# Mutations in a minibinder against the SH2 domain of mouse tyrosine-protein phosphatase non-receptor type 11

The binder covered a surface made mostly of loops on the SH2 domain of mouse tyrosine-protein phosphatase non-receptor type 11: a glycine-rich turn with exposed backbone and a longer, partly hydrophobic loop. All structures and binding outcomes were computational predictions, and none was measured.

Target sequence: WFHGHLSGKEAEKLLTEKGKHGSFLVRESQSHPGDFVLSVRTGDDKGESNDGKSKVTHVMIRCQELKYDVGGGERFDSLTDLVEHYKKNPMVETLGTVLQLKQPL

Starting binder, 86 residues: QPFNYALNGFQALLGFEREAKRLGAREFVKSIDRAGYEAIRSSLVRYLDVLNRQIPKLKPGSKIRRIFERYARRTQRNIDEMDRNQ

Co-folded model of the target and the binder:
């Protein structure tokens, strides 16, 4: 699930073309070097989406002092620990979308 | 300003909880100006409203509904904590 150098647009394309609901990946942030981004495909878990399309949500992962977090909450020692935590404890983003991390892409 | 949780209610929740744990809620609330306080609080209130509007639409007893209910309770507690310390 770690894709290294991958842009937000490339991540959206990959998740849209090869992913499904709950597909996710982690990539390096191009806008904030040293940070990472969790990209998650959602939007069709009820069989009906807003406009018949899934969407990709991007969550910034801050890396400070060799610890990782999503701009708050618990700090993790690795990207793997962060991902495993949020698989068990799904985030609910501001518009109410549950970010389920079901399968890596 | 290295902490920007006013743009996202979910991140505002996580950010406030971390600062309240690190500094104490009273000290964190004192450390931010009125505009920052209102931005955080309004983000939490909007987020809570989204959660509360969605909960009745979710299947009773489902895992997803329990996740929303937990976030709603957390968000309300943190709004109350902010109000207690302003």
């Amino acid at each position: 699930w770690f894709h290294g150098h991958l842009s937000g647009k490339e991540a959206e394309k990959l998740l849209t073309e090869k992913g499904k609901h709950g597909s996710f990946l982690v990539r390096e942030s191009q806008s904030h070097p040293g940070d990472f981004v969790l990209s998650v495909r959602t939007g069709d878990d009820k069989g009906e989406s807003n406009d018949g399309k899934s969407k990709v949500t991007h969550v910034m992962i801050r890396c400070q002092e060799l610890k990782y977090d999503v701009g708050g909450g618990e700090r993790f020692d690795s990207l793997t620990d962060l991902v495993e935590h949020y698989k068990k404890n799904p985030m609910v983003e501001t518009l109410g979308t549950v970010l389920q991390l079901k399968q890596p892409l | 300003q290295p902490f920007n949780y006013a743009l996202n209610g979910f991140q505002a929740l996580l950010g406030f909880e971390r600062e309240a744990k690190r500094l104490g809620a009273r000290e964190f609330v004192k450390s931010i100006d009125r505009a920052g306080y209102e931005a955080i609080r309004s983000s939490l209130v909007r987020y809570l409203d989204v959660l509360n509007r969605q909960i009745p639409k979710l299947k009773p007893g489902s895992k997803i509904r329990r996740i929303f209910e937990r976030y709603a309770r957390r968000t309300q507690r943190n709004i109350d904590e902010m109000d207690r310390n302003q």

From binder helix 1, Gln11, Leu14 and Arg18 hydrogen-bonded to the target's Val70–Gly73 backbone, and residues 8–10 to target Thr94. Helices 3 and 4 lay against the target's Pro90–Val98 loop. Each candidate was compared with its parent, the best design up to that point. Mutated residues were always the binder's.

## Phe10 to Ile, Gly15 to His, Gln54 to Ser, Ile67 to Phe

These mutations were modeled together and appeared to impair binding. Phe10 had rested on target Met91–Glu93, and Ile67 on target Pro90. The candidate could not be placed reliably, so the cause remained unclear.

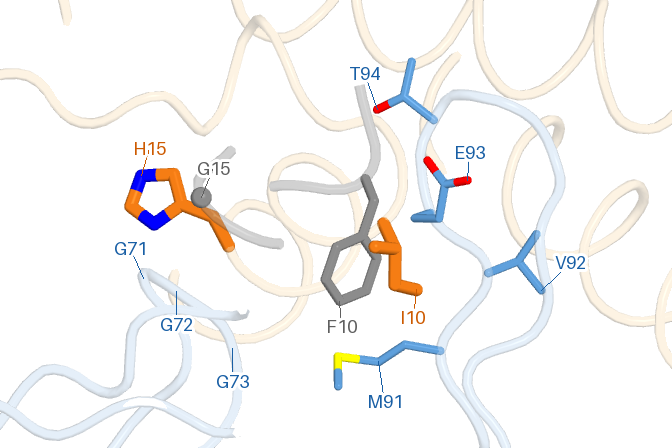
Phe10 to Ile and Gly15 to His near target Gly71–Gly73 and Met91–Thr94, with old side chains gray, new ones orange and target residues blue. Here and below, any dashes link polar atoms that lie close in one sampled model; a bond that most other predictions lack is treated as absent in the text.

## Gln54 to Trp, Tyr71 to Asn

Predicted binding strength for this candidate was far lower than for the parent, and no dependable pose emerged. Tyr71 had hydrogen-bonded to the target's Pro90 backbone while covering Met91 and Val92, a span probably beyond the shorter asparagine.

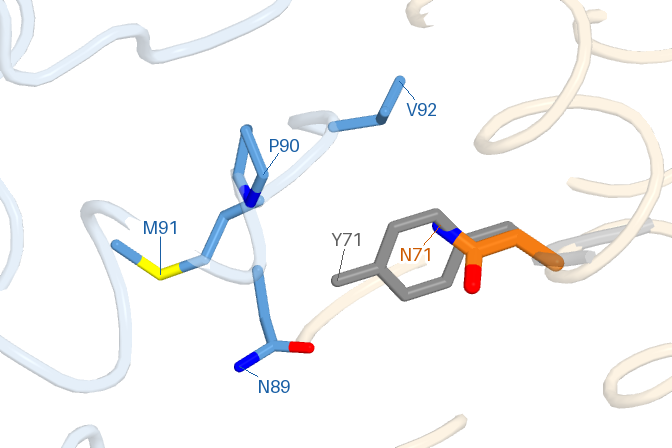
Tyr71 to Asn, overlaid on the parent's pose, near target Asn89–Val92.

## Pro2 to Ile, Gln11 to Arg, Leu14 to Lys

With these mutations, predicted binding became much worse. Gln11 and Leu14 had engaged the glycine-rich turn, where binder Arg18 already lay near target Arg75. Extra positive charge may have been unfavorable there, although the new contacts were unresolved.

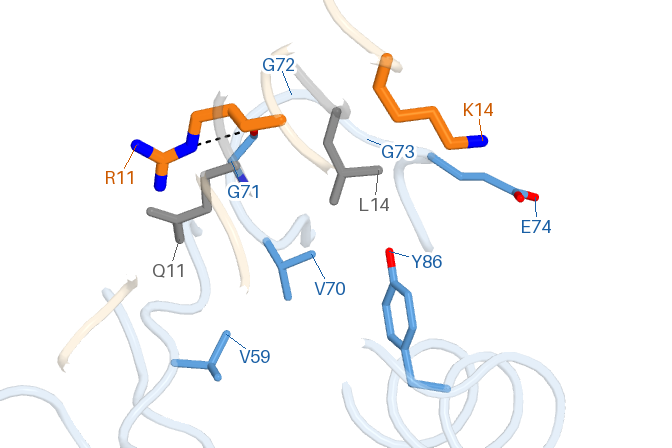
Leu14 to Lys and Gln11 to Arg near target Val70–Glu74.

## Asn8 to Asp, Leu14 to Gln, Phe68 to Leu

When modeled, this combination appeared to enhance binding, and it became the parent. The mutated sites themselves lost contact: Asp8 only grazed target Thr94, Gln14 retained packing on target Gly73, and Leu68 on target Val98. However, the binder shifted and brought its Phe3 against target Met60, Arg62 and Gly71, which may have compensated.

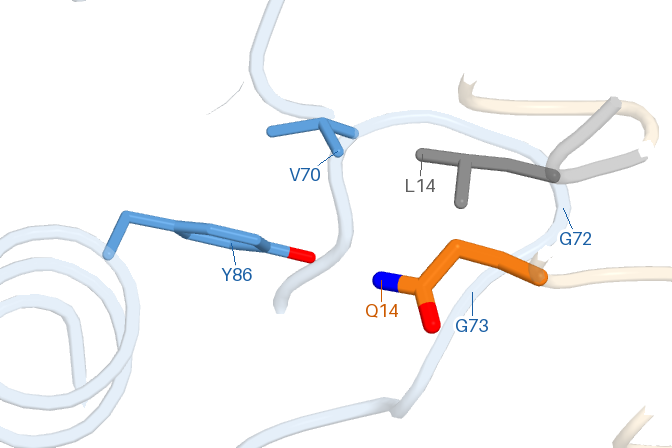
Leu14 to Gln near target Val70, Gly72, Gly73 and Tyr86.

## Arg18 to Asn, Val50 to Leu, Ile67 to His

Computed binding strength fell far below the parent's, with no clear placement. Arg18 had hydrogen-bonded to the target's Gly73 backbone, which asparagine might not reach. Polar histidine may also have suited target Pro90 less well than Ile67 had.

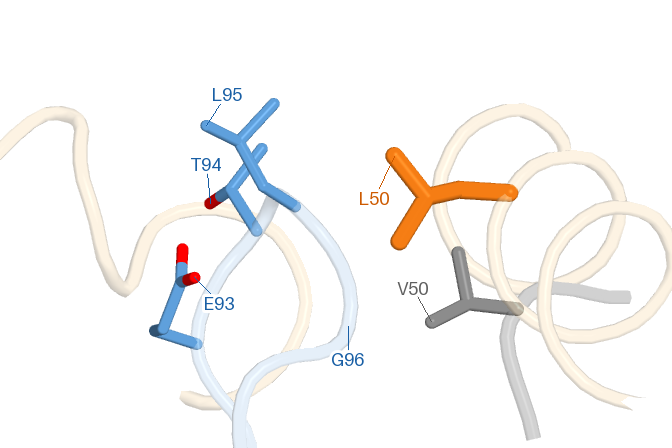
Val50 to Leu near target Glu93–Gly96.

## Gln11 to Met, Tyr47 to Phe, Tyr71 to Val

For this set, predicted binding worsened sharply, and the pose was uncertain. Gln11 and Tyr71 had hydrogen-bonded to the target backbone at Val70 and Pro90, and Tyr47 had leaned on target Val92. None of the new side chains could donate a hydrogen bond, a plausible cause.

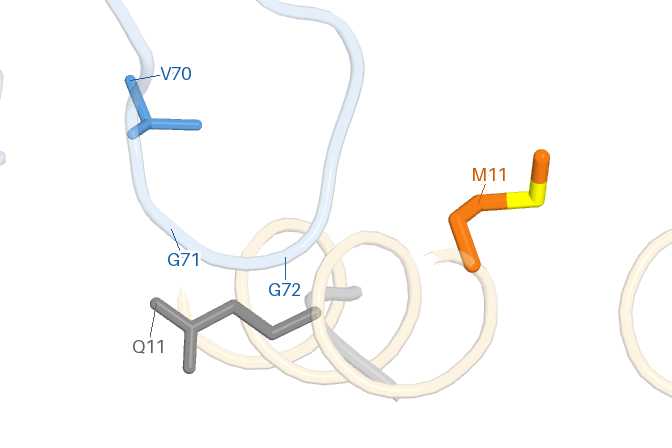
Gln11 to Met, overlaid on the parent's pose, near target Val70–Gly72.

## Gly15 to Lys, Gln54 to Arg, Leu58 to Tyr, Lys63 to Gln

Modeling suggested that these mutations enhanced binding, and all were carried forward. Arg54 kept glutamine's packing on target Gly96 and added a hydrogen bond to its backbone, while Tyr58 reached target Glu48. Lys15 preserved a backbone bond with target Gly72, and Gln63 brushed target Gln100. Elsewhere, binder Tyr47 regained its bond to the target's Val92 backbone and binder Val50 settled on target Leu95, so the benefit may have been distributed.

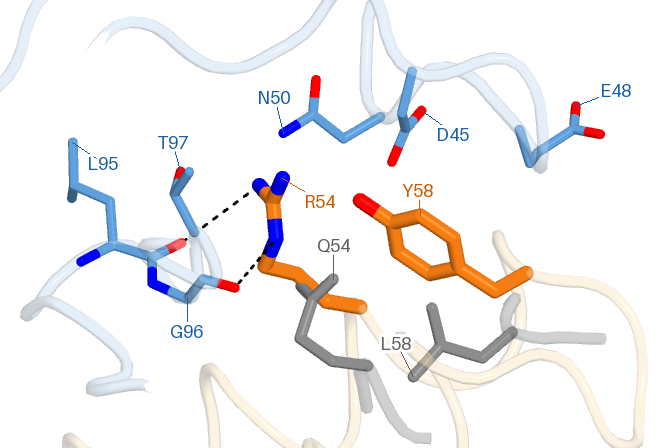
Gln54 to Arg and Leu58 to Tyr near target Glu48 and Leu95–Thr97.

## Gln1 to Tyr, Leu68 to Met

Expected binding strength was lower than for the parent. Position 1 stayed clear of the target in both designs. Leu68 had touched target Val92 and Val98, whereas methionine kept only Val98, suggesting that branched leucine fitted better.

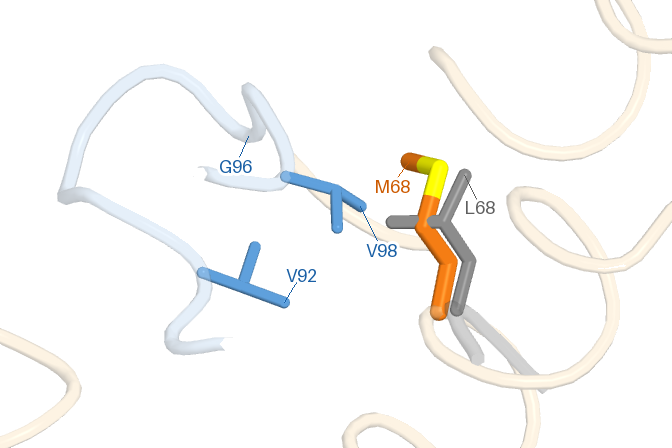
Leu68 to Met near target Val92, Gly96 and Val98.

## Phe10 to Lys, Val50 to Leu

With this pair, predicted binding became much worse, and no reliable pose was found. Phe10 had contacted target Met91, and Val50 target Leu95. A charge beside methionine could have been costly, but Leu50 had also appeared in an earlier large loss.

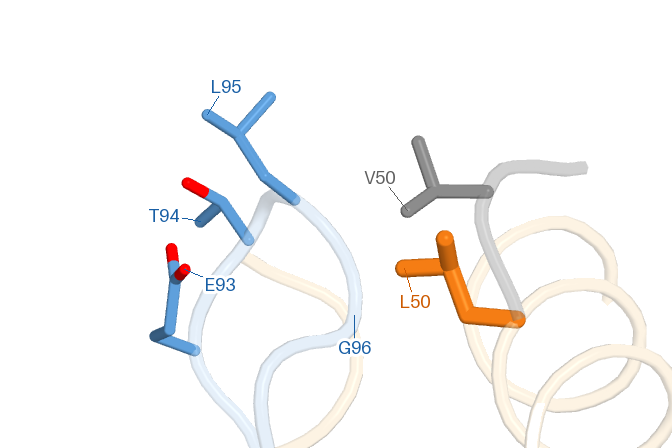
Val50 to Leu beside target Leu95 and its neighbors.

## Leu7 to Met, Lys57 to Thr

In the model, these mutations appeared to impair binding. Met7 traded leucine's contacts with target Val59 and Val70 for Met91 and Leu99, and lost the backbone bond to target Thr94. Lys57 had only skimmed the target, making position 7 the likelier cause.

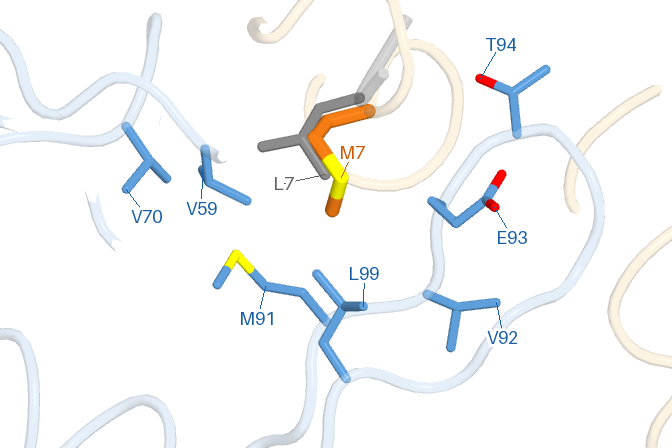
Leu7 to Met near target Val59, Val70, Met91 and Leu99.

## Asp8 to Asn, Arg54 to Gln, Tyr58 to Leu, Leu68 to Tyr

Predicted affinity was far lower than the parent's, and the new contacts could not be assigned. The reversions replaced residues that had engaged target Thr94, Gly96 and Glu48. Tyr68 may also have been too bulky or polar for leucine's site on target Val92 and Val98.

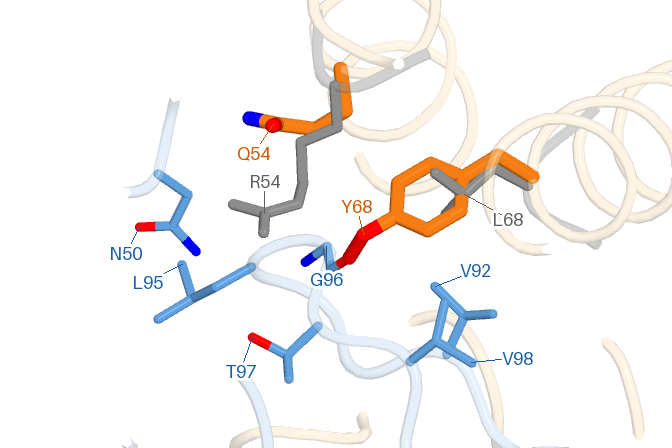
Leu68 to Tyr and Arg54 to Gln near target Val92, Gly96 and Val98.

## Pro2 to Tyr, Leu7 to Phe, Arg54 to Asn

Here, computed binding deteriorated greatly. Phe7 lost leucine's contacts with target Val70 and Thr94, and Asn54 bonded to the target backbone at Leu95 instead of Gly96. Binder Tyr5 and Asp8 also lost backbone bonds to target Thr94, possibly because the larger ring displaced that segment.

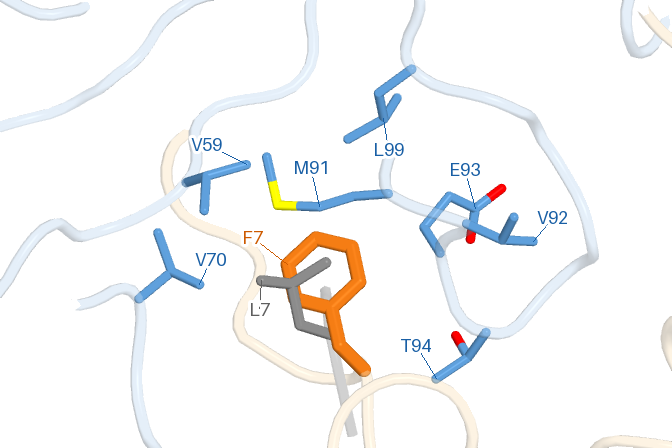
Leu7 to Phe near target Val59, Val70, Thr94 and Leu99.

## Phe3 to Tyr, Lys15 to His, Arg54 to Gln, Lys59 to Leu

As modeled, this set appeared to impair binding severely. His15 and Gln54 lacked their predecessors' bonds to the target backbone at Gly72 and Gly96. The binder also moved, separating its Phe10 from target Met91 and its Val50 from target Leu95. No single mutation could be blamed.

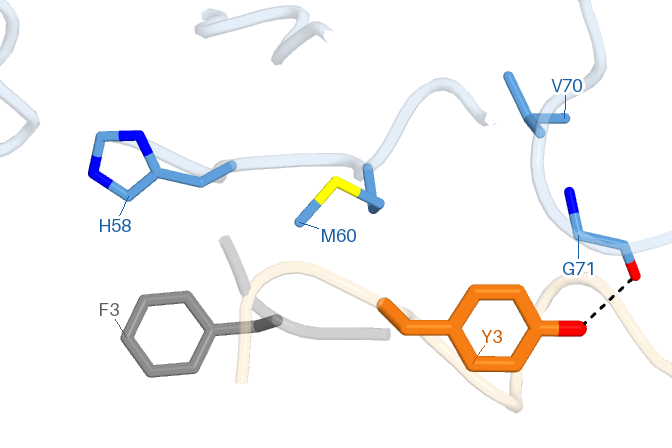
Phe3 to Tyr near target His58, Met60, Val70 and Gly71.

## Lys15 to Gly, Arg54 to Gln, Tyr58 to Leu, Ile64 to Val

Modeled binding strength was far below the parent's. Positions 15 and 58 disengaged from target Gly72 and Glu48, and the smaller Val64 scarcely reached target Val98. Gln54 still bonded to target Gly96, so that bond alone seemed insufficient.

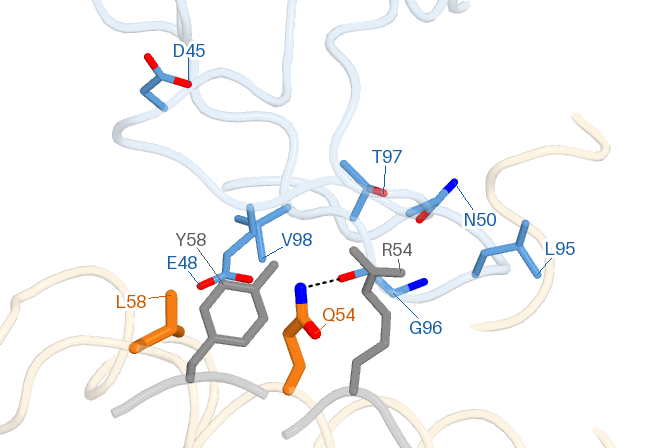
Arg54 to Gln and Tyr58 to Leu near target Glu48 and Gly96.

## Leu7 to Ile, Gln11 to His, Gln14 to Trp, Gln63 to Thr

With this combination, predicted binding weakened. His11 and Trp14 preserved the contacts with the glycine-rich turn, but Ile7 lost leucine's hold on target Val59, Val70, Glu93 and Thr94. That loss may have outweighed a new salt bridge between binder Arg54 and target Glu48.

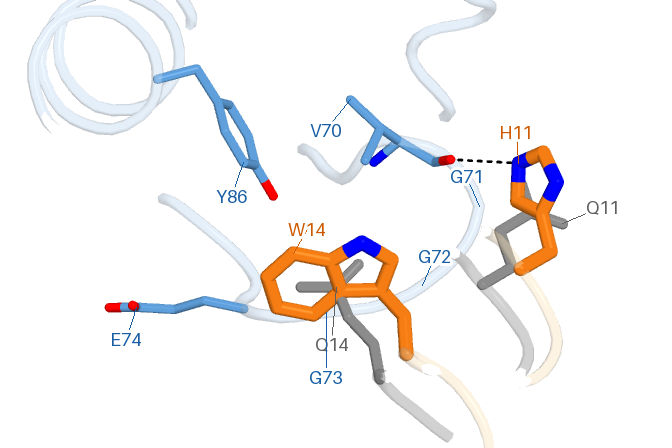
Gln14 to Trp and Gln11 to His near target Val70–Glu74.

## Phe10 to Thr, Gln63 to Leu, Ile64 to Leu, Ile67 to Trp

Modeling indicated that these mutations greatly impaired binding, leaving the pose undetermined. Threonine removed the ring that had met target Met91, and tryptophan may have crowded Ile67's site on target Pro90 and Val98.

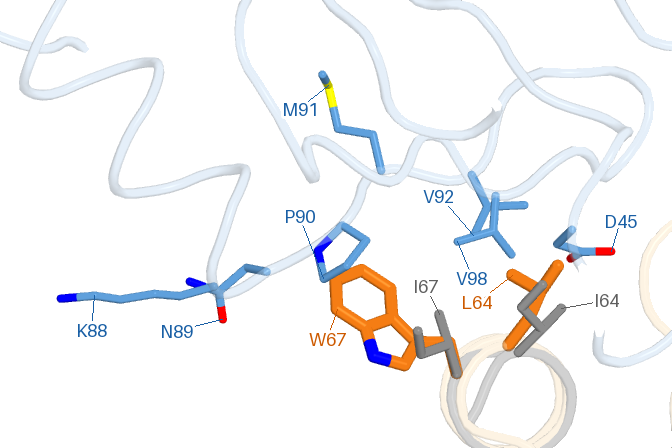
Ile67 to Trp and Ile64 to Leu, overlaid on the parent's pose, near target Pro90 and Val98.

## Phe10 to Val, Ile64 to Leu

Predicted affinity for this pair was much lower than for the parent. Val10 lost the packing on target Met91, and binder Gln11 lost its bond to target Val70. Leu64 retained target Val98 while exchanging Asp45 for Gln100, so the missing aromatic ring seemed the likelier cause.

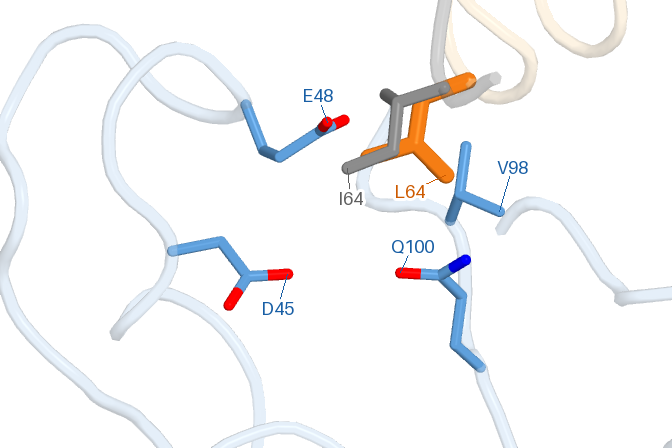
Ile64 to Leu near target Asp45, Val98 and Gln100.

## Leu13 to Phe, Tyr58 to Thr

With these mutations, predicted binding improved, and both were kept. Neither new side chain contacted the target consistently, and Tyr58's contact with target Glu48 vanished, so local contacts did not explain the gain. The binder shifted: its Gly9 and Phe10 regained backbone bonds to target Thr94, Phe10 returned to target Glu93, and binder Leu7 left target Val59.

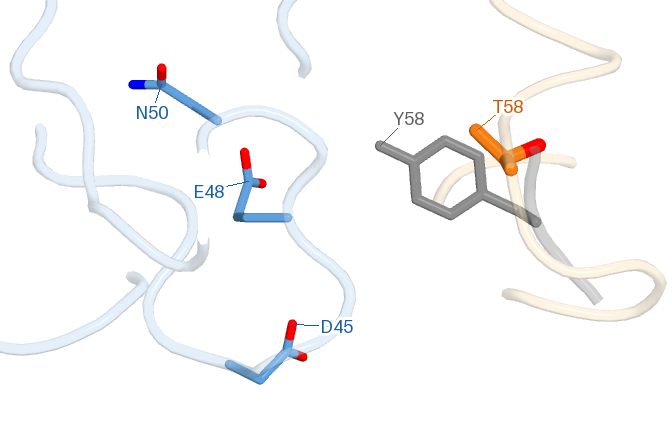
Tyr58 to Thr near target Asp45, Glu48 and Asn50.

## The resulting design and the target's preferences

That candidate was the best overall, with a confidently modeled interface and far better predicted binding than the starting design. It carried Asn8 to Asp, Leu13 to Phe, Leu14 to Gln, Gly15 to Lys, Gln54 to Arg, Leu58 to Thr, Lys63 to Gln and Phe68 to Leu.

Final binder: QPFNYALDGFQAFQKFEREAKRLGAREFVKSIDRAGYEAIRSSLVRYLDVLNRRIPKTKPGSQIRRILERYARRTQRNIDEMDRNQ

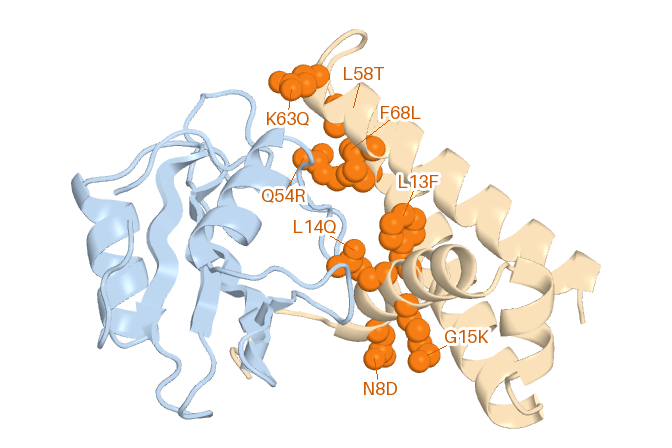
The final complex, with the target pale blue, the binder pale orange and side chains differing from the start as orange spheres.

Because mutations always came in groups, preferences at single positions remained inferences. Along the target's longer loop, the predictions favored hydrophobic cover: an aromatic binder Phe10 on target Met91, a compact binder Val50 on target Leu95, and branched binder Ile64, Ile67 and Leu68 around target Pro90, Val92 and Val98. They also favored hydrogen-bond donors facing exposed backbone, with binder Tyr47, Tyr71, Gln14 and Arg18 meeting target Val92, Pro90, Val70 and Gly72, respectively. The binder backbone at the start of helix 1 held target Thr94.

The predictions disfavored every combination that replaced binder Leu7, Phe10, Gln11, Tyr71 or, once introduced, Arg54. Other changes to avoid, on the same evidence, were positive charge at binder positions 10, 11 and 14, and bulkier or polar side chains at 50 and 67.